Target, a coiled coil domain-containing protein from Cyanophyceae: MANQLNKTLEQNAENQKRYKEKVKAQIDKIDARIDEFRAKVDQAEADGKLKYQNMLEELTAKRDAAQQKFDELQNASESAWDDLQKGFESAWQELDQSFQKAVNNF

Starting nanobody (VHH), numbered sequentially along the chain: QVQLAESGGGLVQPGGSLRLSCSASGGTFGSYTMGWYRQAPGKQRELVASITGPTLGLTNYADSVKGRFTISRDNVEKRVYLEMNNLKPEDTAVYYCNAFLGSDDYWGQGTQVTVSS

Computed backbone of the complex, before any changes:
């Protein structure tokens, strides 16, 4: 009983650590892509520029929302982790949709 | 409503391989986080692997399966897979497919995987 519980808790902590590392790396990559998209908006002709500005604004808002949920997850207790991870992943799903739209249009 | 159906379970010798498949019907597949969970007799259900959306895919693996199992998704066919290699007796469990989006949380009926000599 105690060995199995300790093993499970150790596995959960390591999984959580790797998950946080992967999320941080992905957010860094998304931020670099947002900078690229912002530069393209700045260079765009007036025709269609509003569409690109709106997509960039939505992407940035979704990125910021995901970051806020990630901050909560990084501070989570073990008992709160599963619920906070689901909340974070919901924001991440919205970010993914906005990112896919941007990649397909920029 | 999303409906999930697992397949690919069975009896396999230690060191062997299996590929689990989960088909999804109804709802929007591409937006869901897909996962595999398992439950051995007398134990709590535990995460095995998960994968988020198709563009910003985040994969997560239990330490006990890292390097041996691979989760992937096919958004055209609305399927998620778990490639299981170098199977061990401790991998014996019922494996469940999971899909969630926001407050939506769906589960399959499970497929038995038995790793035995």

All structures and binding effects here are computed, not measured.

## Mutant 1: G53M+L58M

Both positions lie in CDR2, with unknown contacts because the starting binder cannot be placed reliably. Checked in silico, the pair looks like a downgrade. The mutant's placement is also uncertain, leaving no structural explanation. The start remains the incumbent.

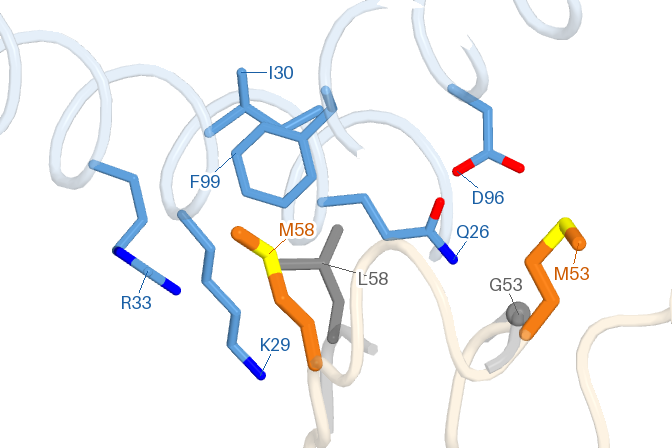
G53M+L58M, with the old binder overlaid on the new pose near target Q26, I30 and F99; old side chains are gray, new ones orange and target residues blue. The close-ups each come from a single predicted structure, whose polar contacts are dashed; a bond that most other predictions lack is treated as absent in the text.

## Mutant 2: L56F

Binder L56, also in CDR2, has no assignable contacts. The predicted effect of L56F on binding is an improvement, making this the incumbent. A defined pose emerges: F56 rests against target Q26, I30, W92, D96 and F99, with backbone hydrogen bonds to W92 and D96. The larger ring probably anchors the loop in this partly aromatic patch.

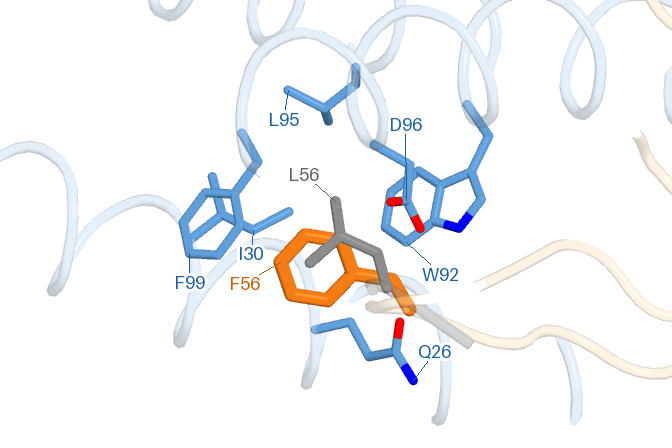
L56F with target Q26, I30, W92, D96 and F99.

## Mutant 3: G53L+F56Y

Binder G53 makes a backbone hydrogen bond to target Q93, and F56 occupies its patch. Introducing G53L+F56Y sharply lowers predicted affinity. The pose becomes unreliable. Leucine may crowd a close backbone approach, or the hydroxyl may suit the patch poorly.

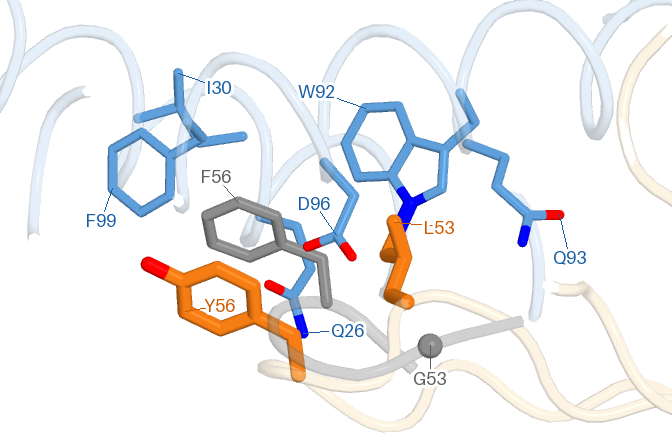
G53L+F56Y with target I30, W92, Q93 and F99.

## Mutant 4: T33V+L58I

Binder T33 in CDR1 grazes target Q93, while L58 lies against target Y19, K22, V23, F88 and W92. The mutant is predicted to bind far more tightly and becomes the incumbent. V33 contacts target E89 and Q93, I58 trades K22 for Q26, and F56 shifts toward target K29 and R33. Both new side chains are nonpolar and β-branched and may fit more snugly, but neither is tested alone.

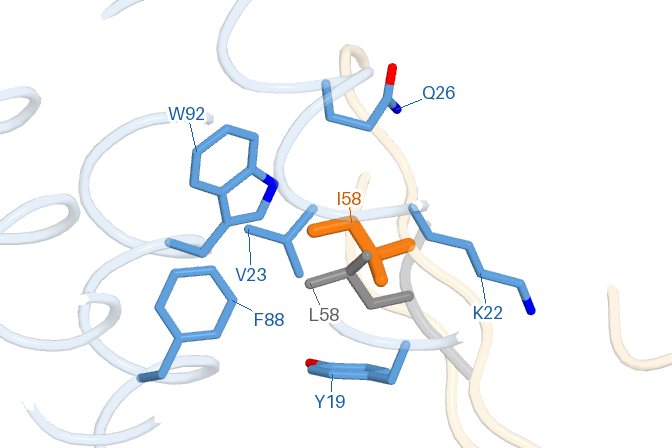
L58I with target Y19, V23, Q26, F88 and W92.

## Mutant 5: G30S+S50Q

Binder G30 in CDR1 bonds to target Q93 through its backbone, and S50 in CDR2 skims target E89. In silico, the pair looks like a downgrade. S30 keeps the backbone bond and Q50 hydrogen-bonds to E89, but V33 loses E89, and F56 and I58 lose target R33 and Q26, respectively. New polar bonds may not repay the lost packing.

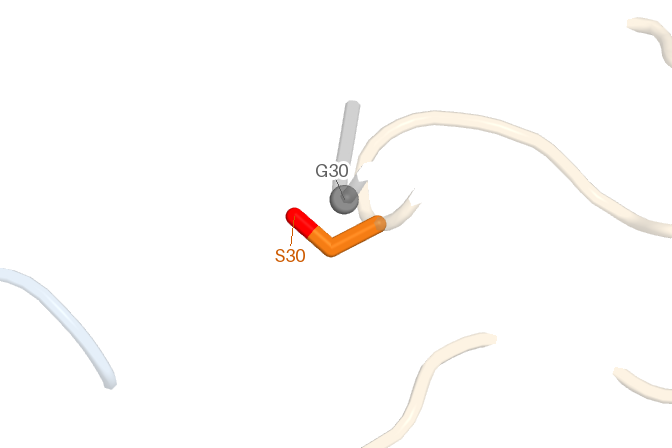
G30S, with no target residue near enough to draw.

## Mutant 6: S31L+F56Q

The backbone of binder S31 in CDR1 bonds to target Q97, and F56 sits among target K29, I30, R33, W92 and F99. The predicted effect is a large reduction in binding. No dependable pose survives. Polar glutamine is probably a poor substitute for the ring, though S31L may contribute.

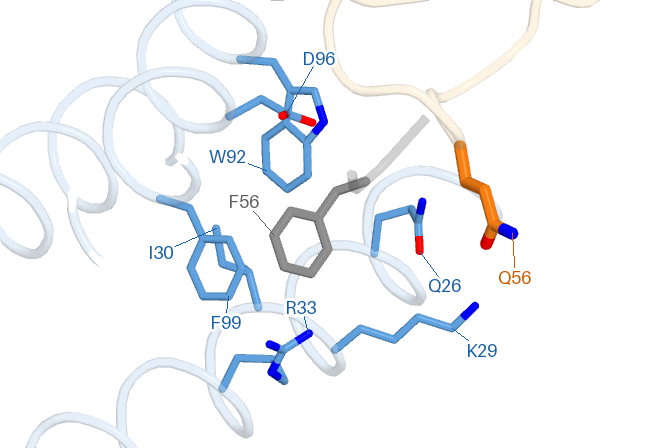
F56Q overlaid on the earlier pose, with target I30, W92 and F99.

## Mutant 7: G57P

Binder G57 in CDR2 makes a backbone hydrogen bond to target Q26. Introducing G57P leaves predicted affinity about level, so the incumbent stays. P57 keeps the bond, suggesting that the loop already has a shape proline can accept.

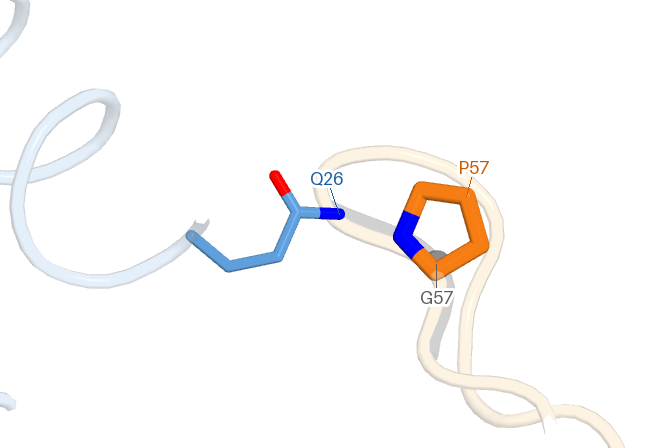
G57P with target Q26.

## Mutant 8: P54V+G57P

In CDR2, binder P54 leans on target Q100, and G57 bonds to target Q26. The binder bearing both mutations is predicted to engage more tightly and becomes the incumbent. Both contacts persist, and V54 gains a backbone hydrogen bond to target D96, while binder T55 loses a bond to it. V33 adds a backbone bond to target Q93. Since G57P alone is neutral, P54V likely drives the gain, perhaps by supplying the backbone NH that proline lacks.

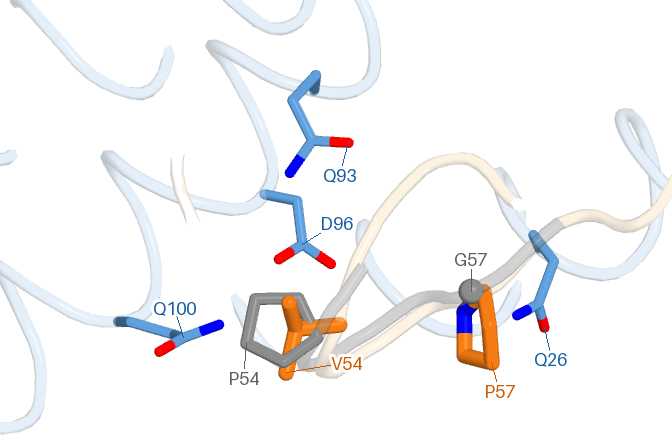
P54V+G57P with target Q26, Q93, D96 and Q100.

## Mutant 9: S31N+P57S

Binder S31 now only brushes target Q93 and Q97, and P57 bonds to target Q26. Checked in silico, this looks like a wash, and the incumbent stays. N31 remains peripheral and S57 keeps the backbone bond, which evidently needs no particular side chain.

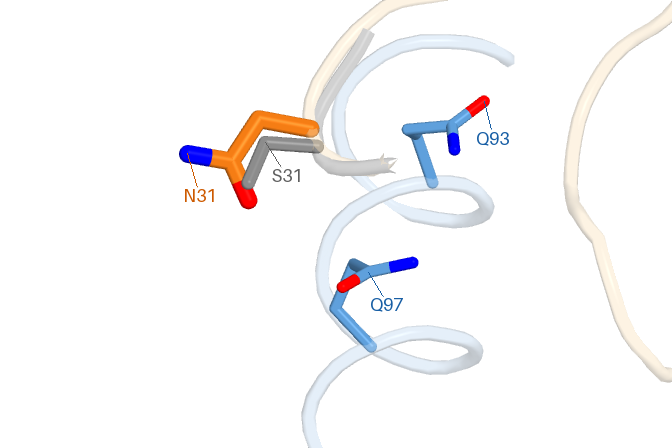
S31N with target Q93 and Q97.

## Mutant 10: F56Y+F100Y

Binder F56 fills the patch around target I30, W92 and F99, and F100 in CDR3 rests on target K86. The predicted effect on binding is a reduction. Y100 keeps K86 and hydrogen-bonds to target E89, but Y56 loses side-chain contact with target R33 and W92 and the backbone bond to Q26. The hydroxyl may unseat this ring. Because a pose survives here, G53L probably contributed to mutant 3's collapse.

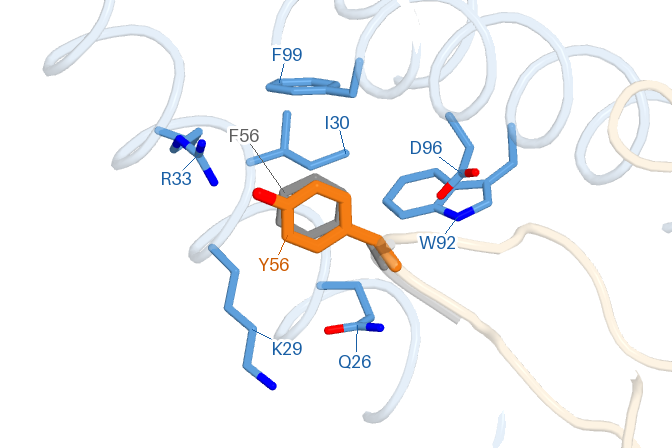
F56Y with target Q26, I30, R33, W92 and F99.

## Mutant 11: S50Q+L101I

Binder S50 skims target E89, while L101 in CDR3 lies along target S90, Q93 and E94. Introducing the pair roughly preserves predicted affinity, and the incumbent stays. Q50 hardly reaches E89 this time, and I101 keeps S90 and Q93 but loses E94. This polar stretch seems to accept either aliphatic shape.

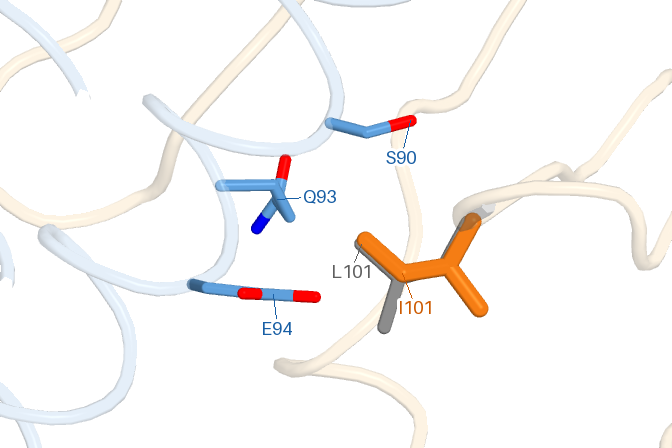
L101I with target S90, Q93 and E94.

## Mutant 12: F100L

Binder F100 rests on target K86. The binder bearing F100L is predicted to engage far less tightly. L100 scarcely reaches K86, and the backbone bonds from V33 to target Q93 and framework Y61 to target N15 disappear. A broad ring against lysine's long side chain may steady the whole binder.

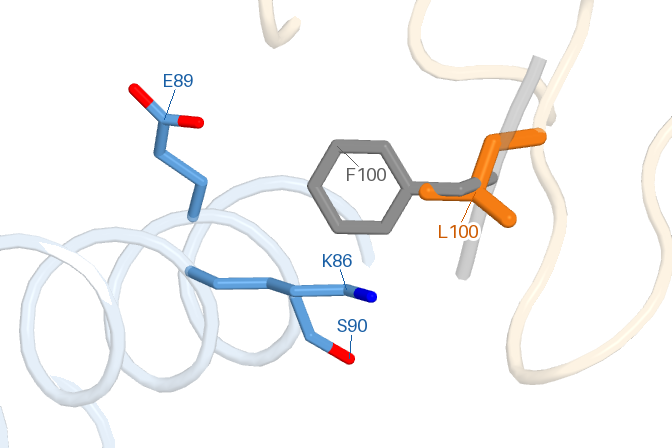
F100L with target K86, E89 and S90.

## Mutant 13: G30K+G53S

Both binder glycines make backbone hydrogen bonds to target Q93. In silico, the pair looks like a major downgrade. Those bonds persist and S53 adds one to target D96, but V33 and V54 lose their backbone bonds to Q93 and D96, respectively. Even a small side chain at 53 may displace its neighbors, although G30K could share the blame.

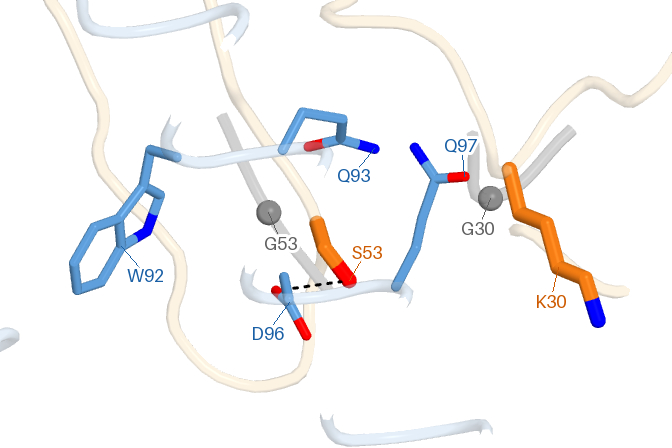
G30K+G53S with target W92, Q93, D96 and Q97.

## Mutant 14: F100A+L101M

Binder F100 and L101 together cover target K86, S90, Q93 and E94. The predicted effect is a large drop in binding. Neither new residue holds a stable contact. Losing the ring could suffice, as F100L suggests, so methionine's role is unclear.

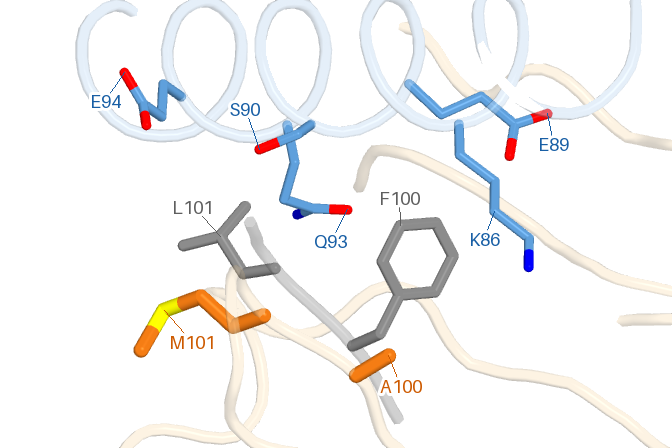
F100A+L101M with target K86, S90, Q93 and E94.

## Mutant 15: T59E+G102L

Binder T59 in CDR2 bonds to target K22 through backbone and side chain, and the backbone of G102 in CDR3 bonds to target S90. Introducing the pair lowers predicted affinity. E59 forms a salt bridge with K22 and L102 adds contact with S90, but framework Y61 and D63 lose their hold around target Q11 and N15. The local gains may come at the cost of shifting the binder.

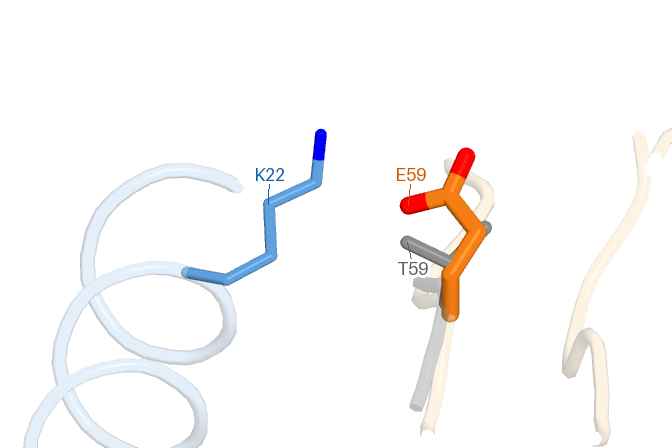
T59E with target K22.

## Mutant 16: F56L+I58L

Binder F56 and I58 flank target W92, with F56 also reaching K29 and R33, and I58 reaching Y19 and Q26. With both reverted to leucine, the binder is predicted to engage less tightly. L56 loses K29 and R33, L58 loses Y19 and Q26, and T59's bonds to target K22 vanish. Hydrophobicity alone seems insufficient without the matching shape.

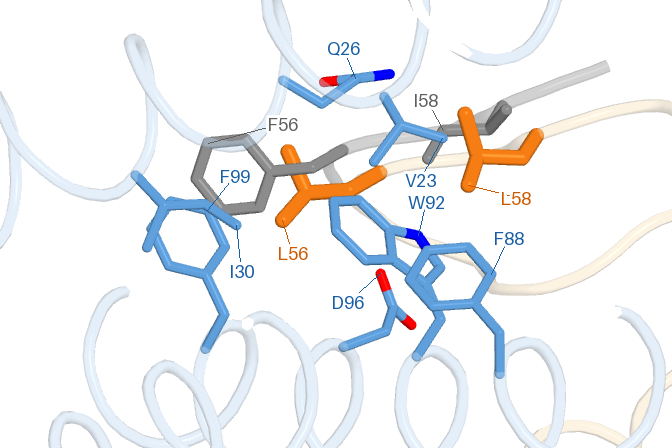
F56L+I58L with target V23, I30, F88, W92 and F99.

## Mutant 17: S31L+T52H

Binder S31 brushes target Q93 and Q97, and T52 in CDR2 nestles against target E89, W92 and Q93. Checked in silico, this looks like a steep downgrade. L31 contacts Q97, and H52 bonds to target Y19 but leaves Q93, while I58 loses target F88. Histidine may be too bulky here, though S31L also appears in the poorly faring mutant 6.

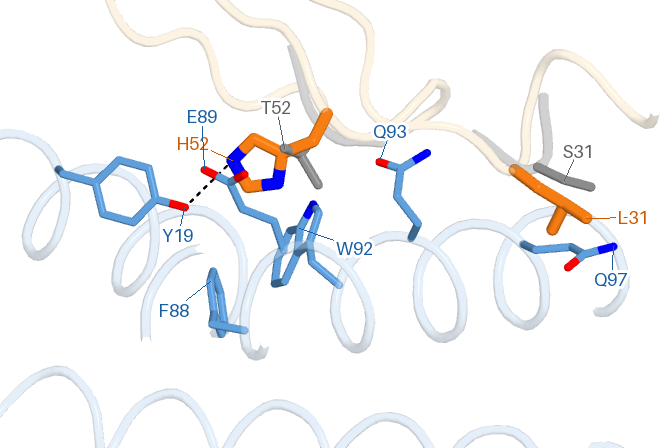
S31L+T52H with target Y19, F88, W92, Q93 and Q97.

## Mutant 18: S31P+Y32V

Binder S31 and Y32 in CDR1 both touch target Q93 only lightly. The predicted effect is a large reduction in binding. P31 settles against Q93 and V32 stays marginal, but V33 loses both its packing and its backbone bond there. The mutations probably distort the loop that positions V33.

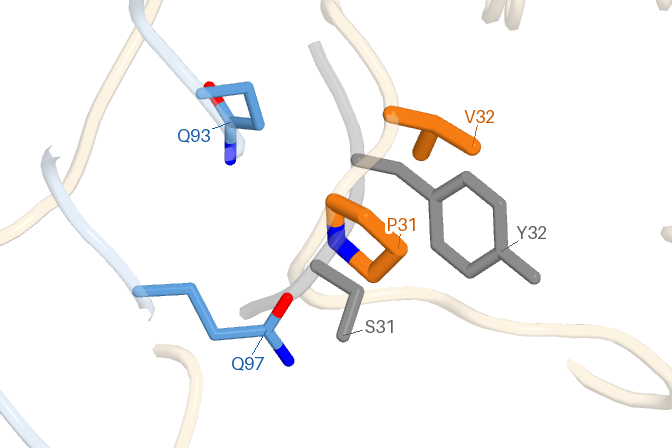
S31P+Y32V with target Q93 and Q97.

## Mutant 19: F56R+P57W

Binder F56 sits in the patch edged by target K29 and R33, and P57 bonds to target Q26. Introducing the pair greatly lowers predicted affinity. The binder can no longer be placed reliably. Arginine may be repelled by those positive charges, and tryptophan may be too large for the loop.

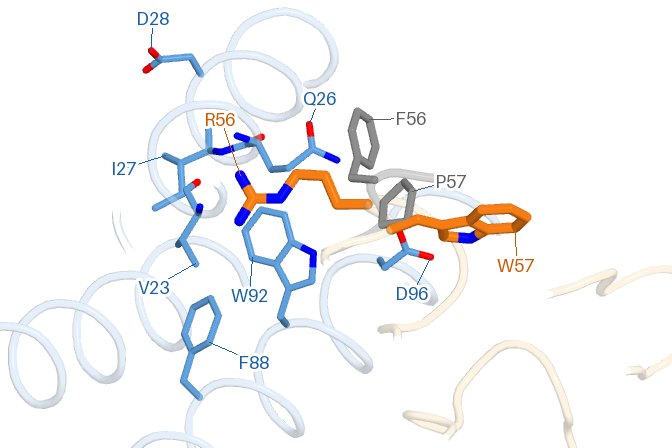
F56R+P57W overlaid on the earlier pose, with target V23, Q26, F88 and W92.

## What the predictions favor

The best design is mutant 8, carrying T33V+P54V+L56F+G57P+L58I, with a confidently modelled interface and far better predicted binding than the start.

Final sequence: QVQLAESGGGLVQPGGSLRLSCSASGGTFGSYVMGWYRQAPGKQRELVASITGVTFPITNYADSVKGRFTISRDNVEKRVYLEMNNLKPEDTAVYYCNAFLGSDDYWGQGTQVTVSS

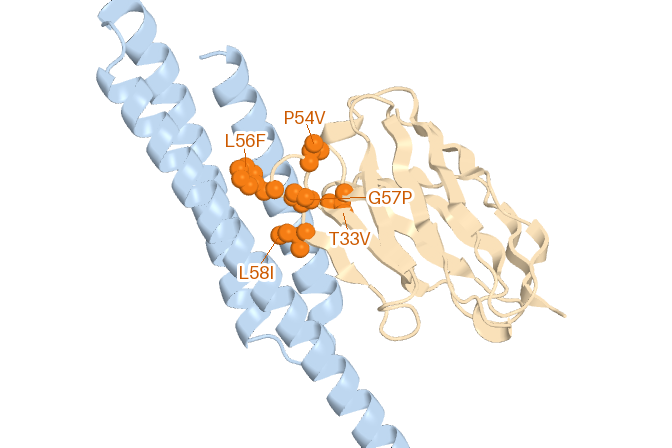
The final complex, with the target pale blue, the binder pale orange and side chains that differ from the start as orange spheres.

The predictions favor a binder whose CDR2 sets shaped hydrophobic side chains against the target's helices: phenylalanine at 56 by target I30, W92 and F99, and isoleucine at 58 by target Y19, V23, F88 and W92. CDR3 does best with phenylalanine at 100 against target K86, and accepts leucine or isoleucine at 101.

Around target Q93 and D96, the preference is for close backbone hydrogen bonding, with glycine at binder positions 30 and 53, valine at 33 and 54, and compact threonine at 52. Threonine at 59 bonds to target K22, while position 57 tolerates glycine, proline or serine. Many of these preferences rest on paired mutations and remain inferences.

The models disfavor a side chain at 53, polar or charged replacements at 56, loss of the ring at 100, and remodelling of 31 and 32 together. A new hydrogen bond or salt bridge is no assurance of better predicted binding when existing contacts are lost with it.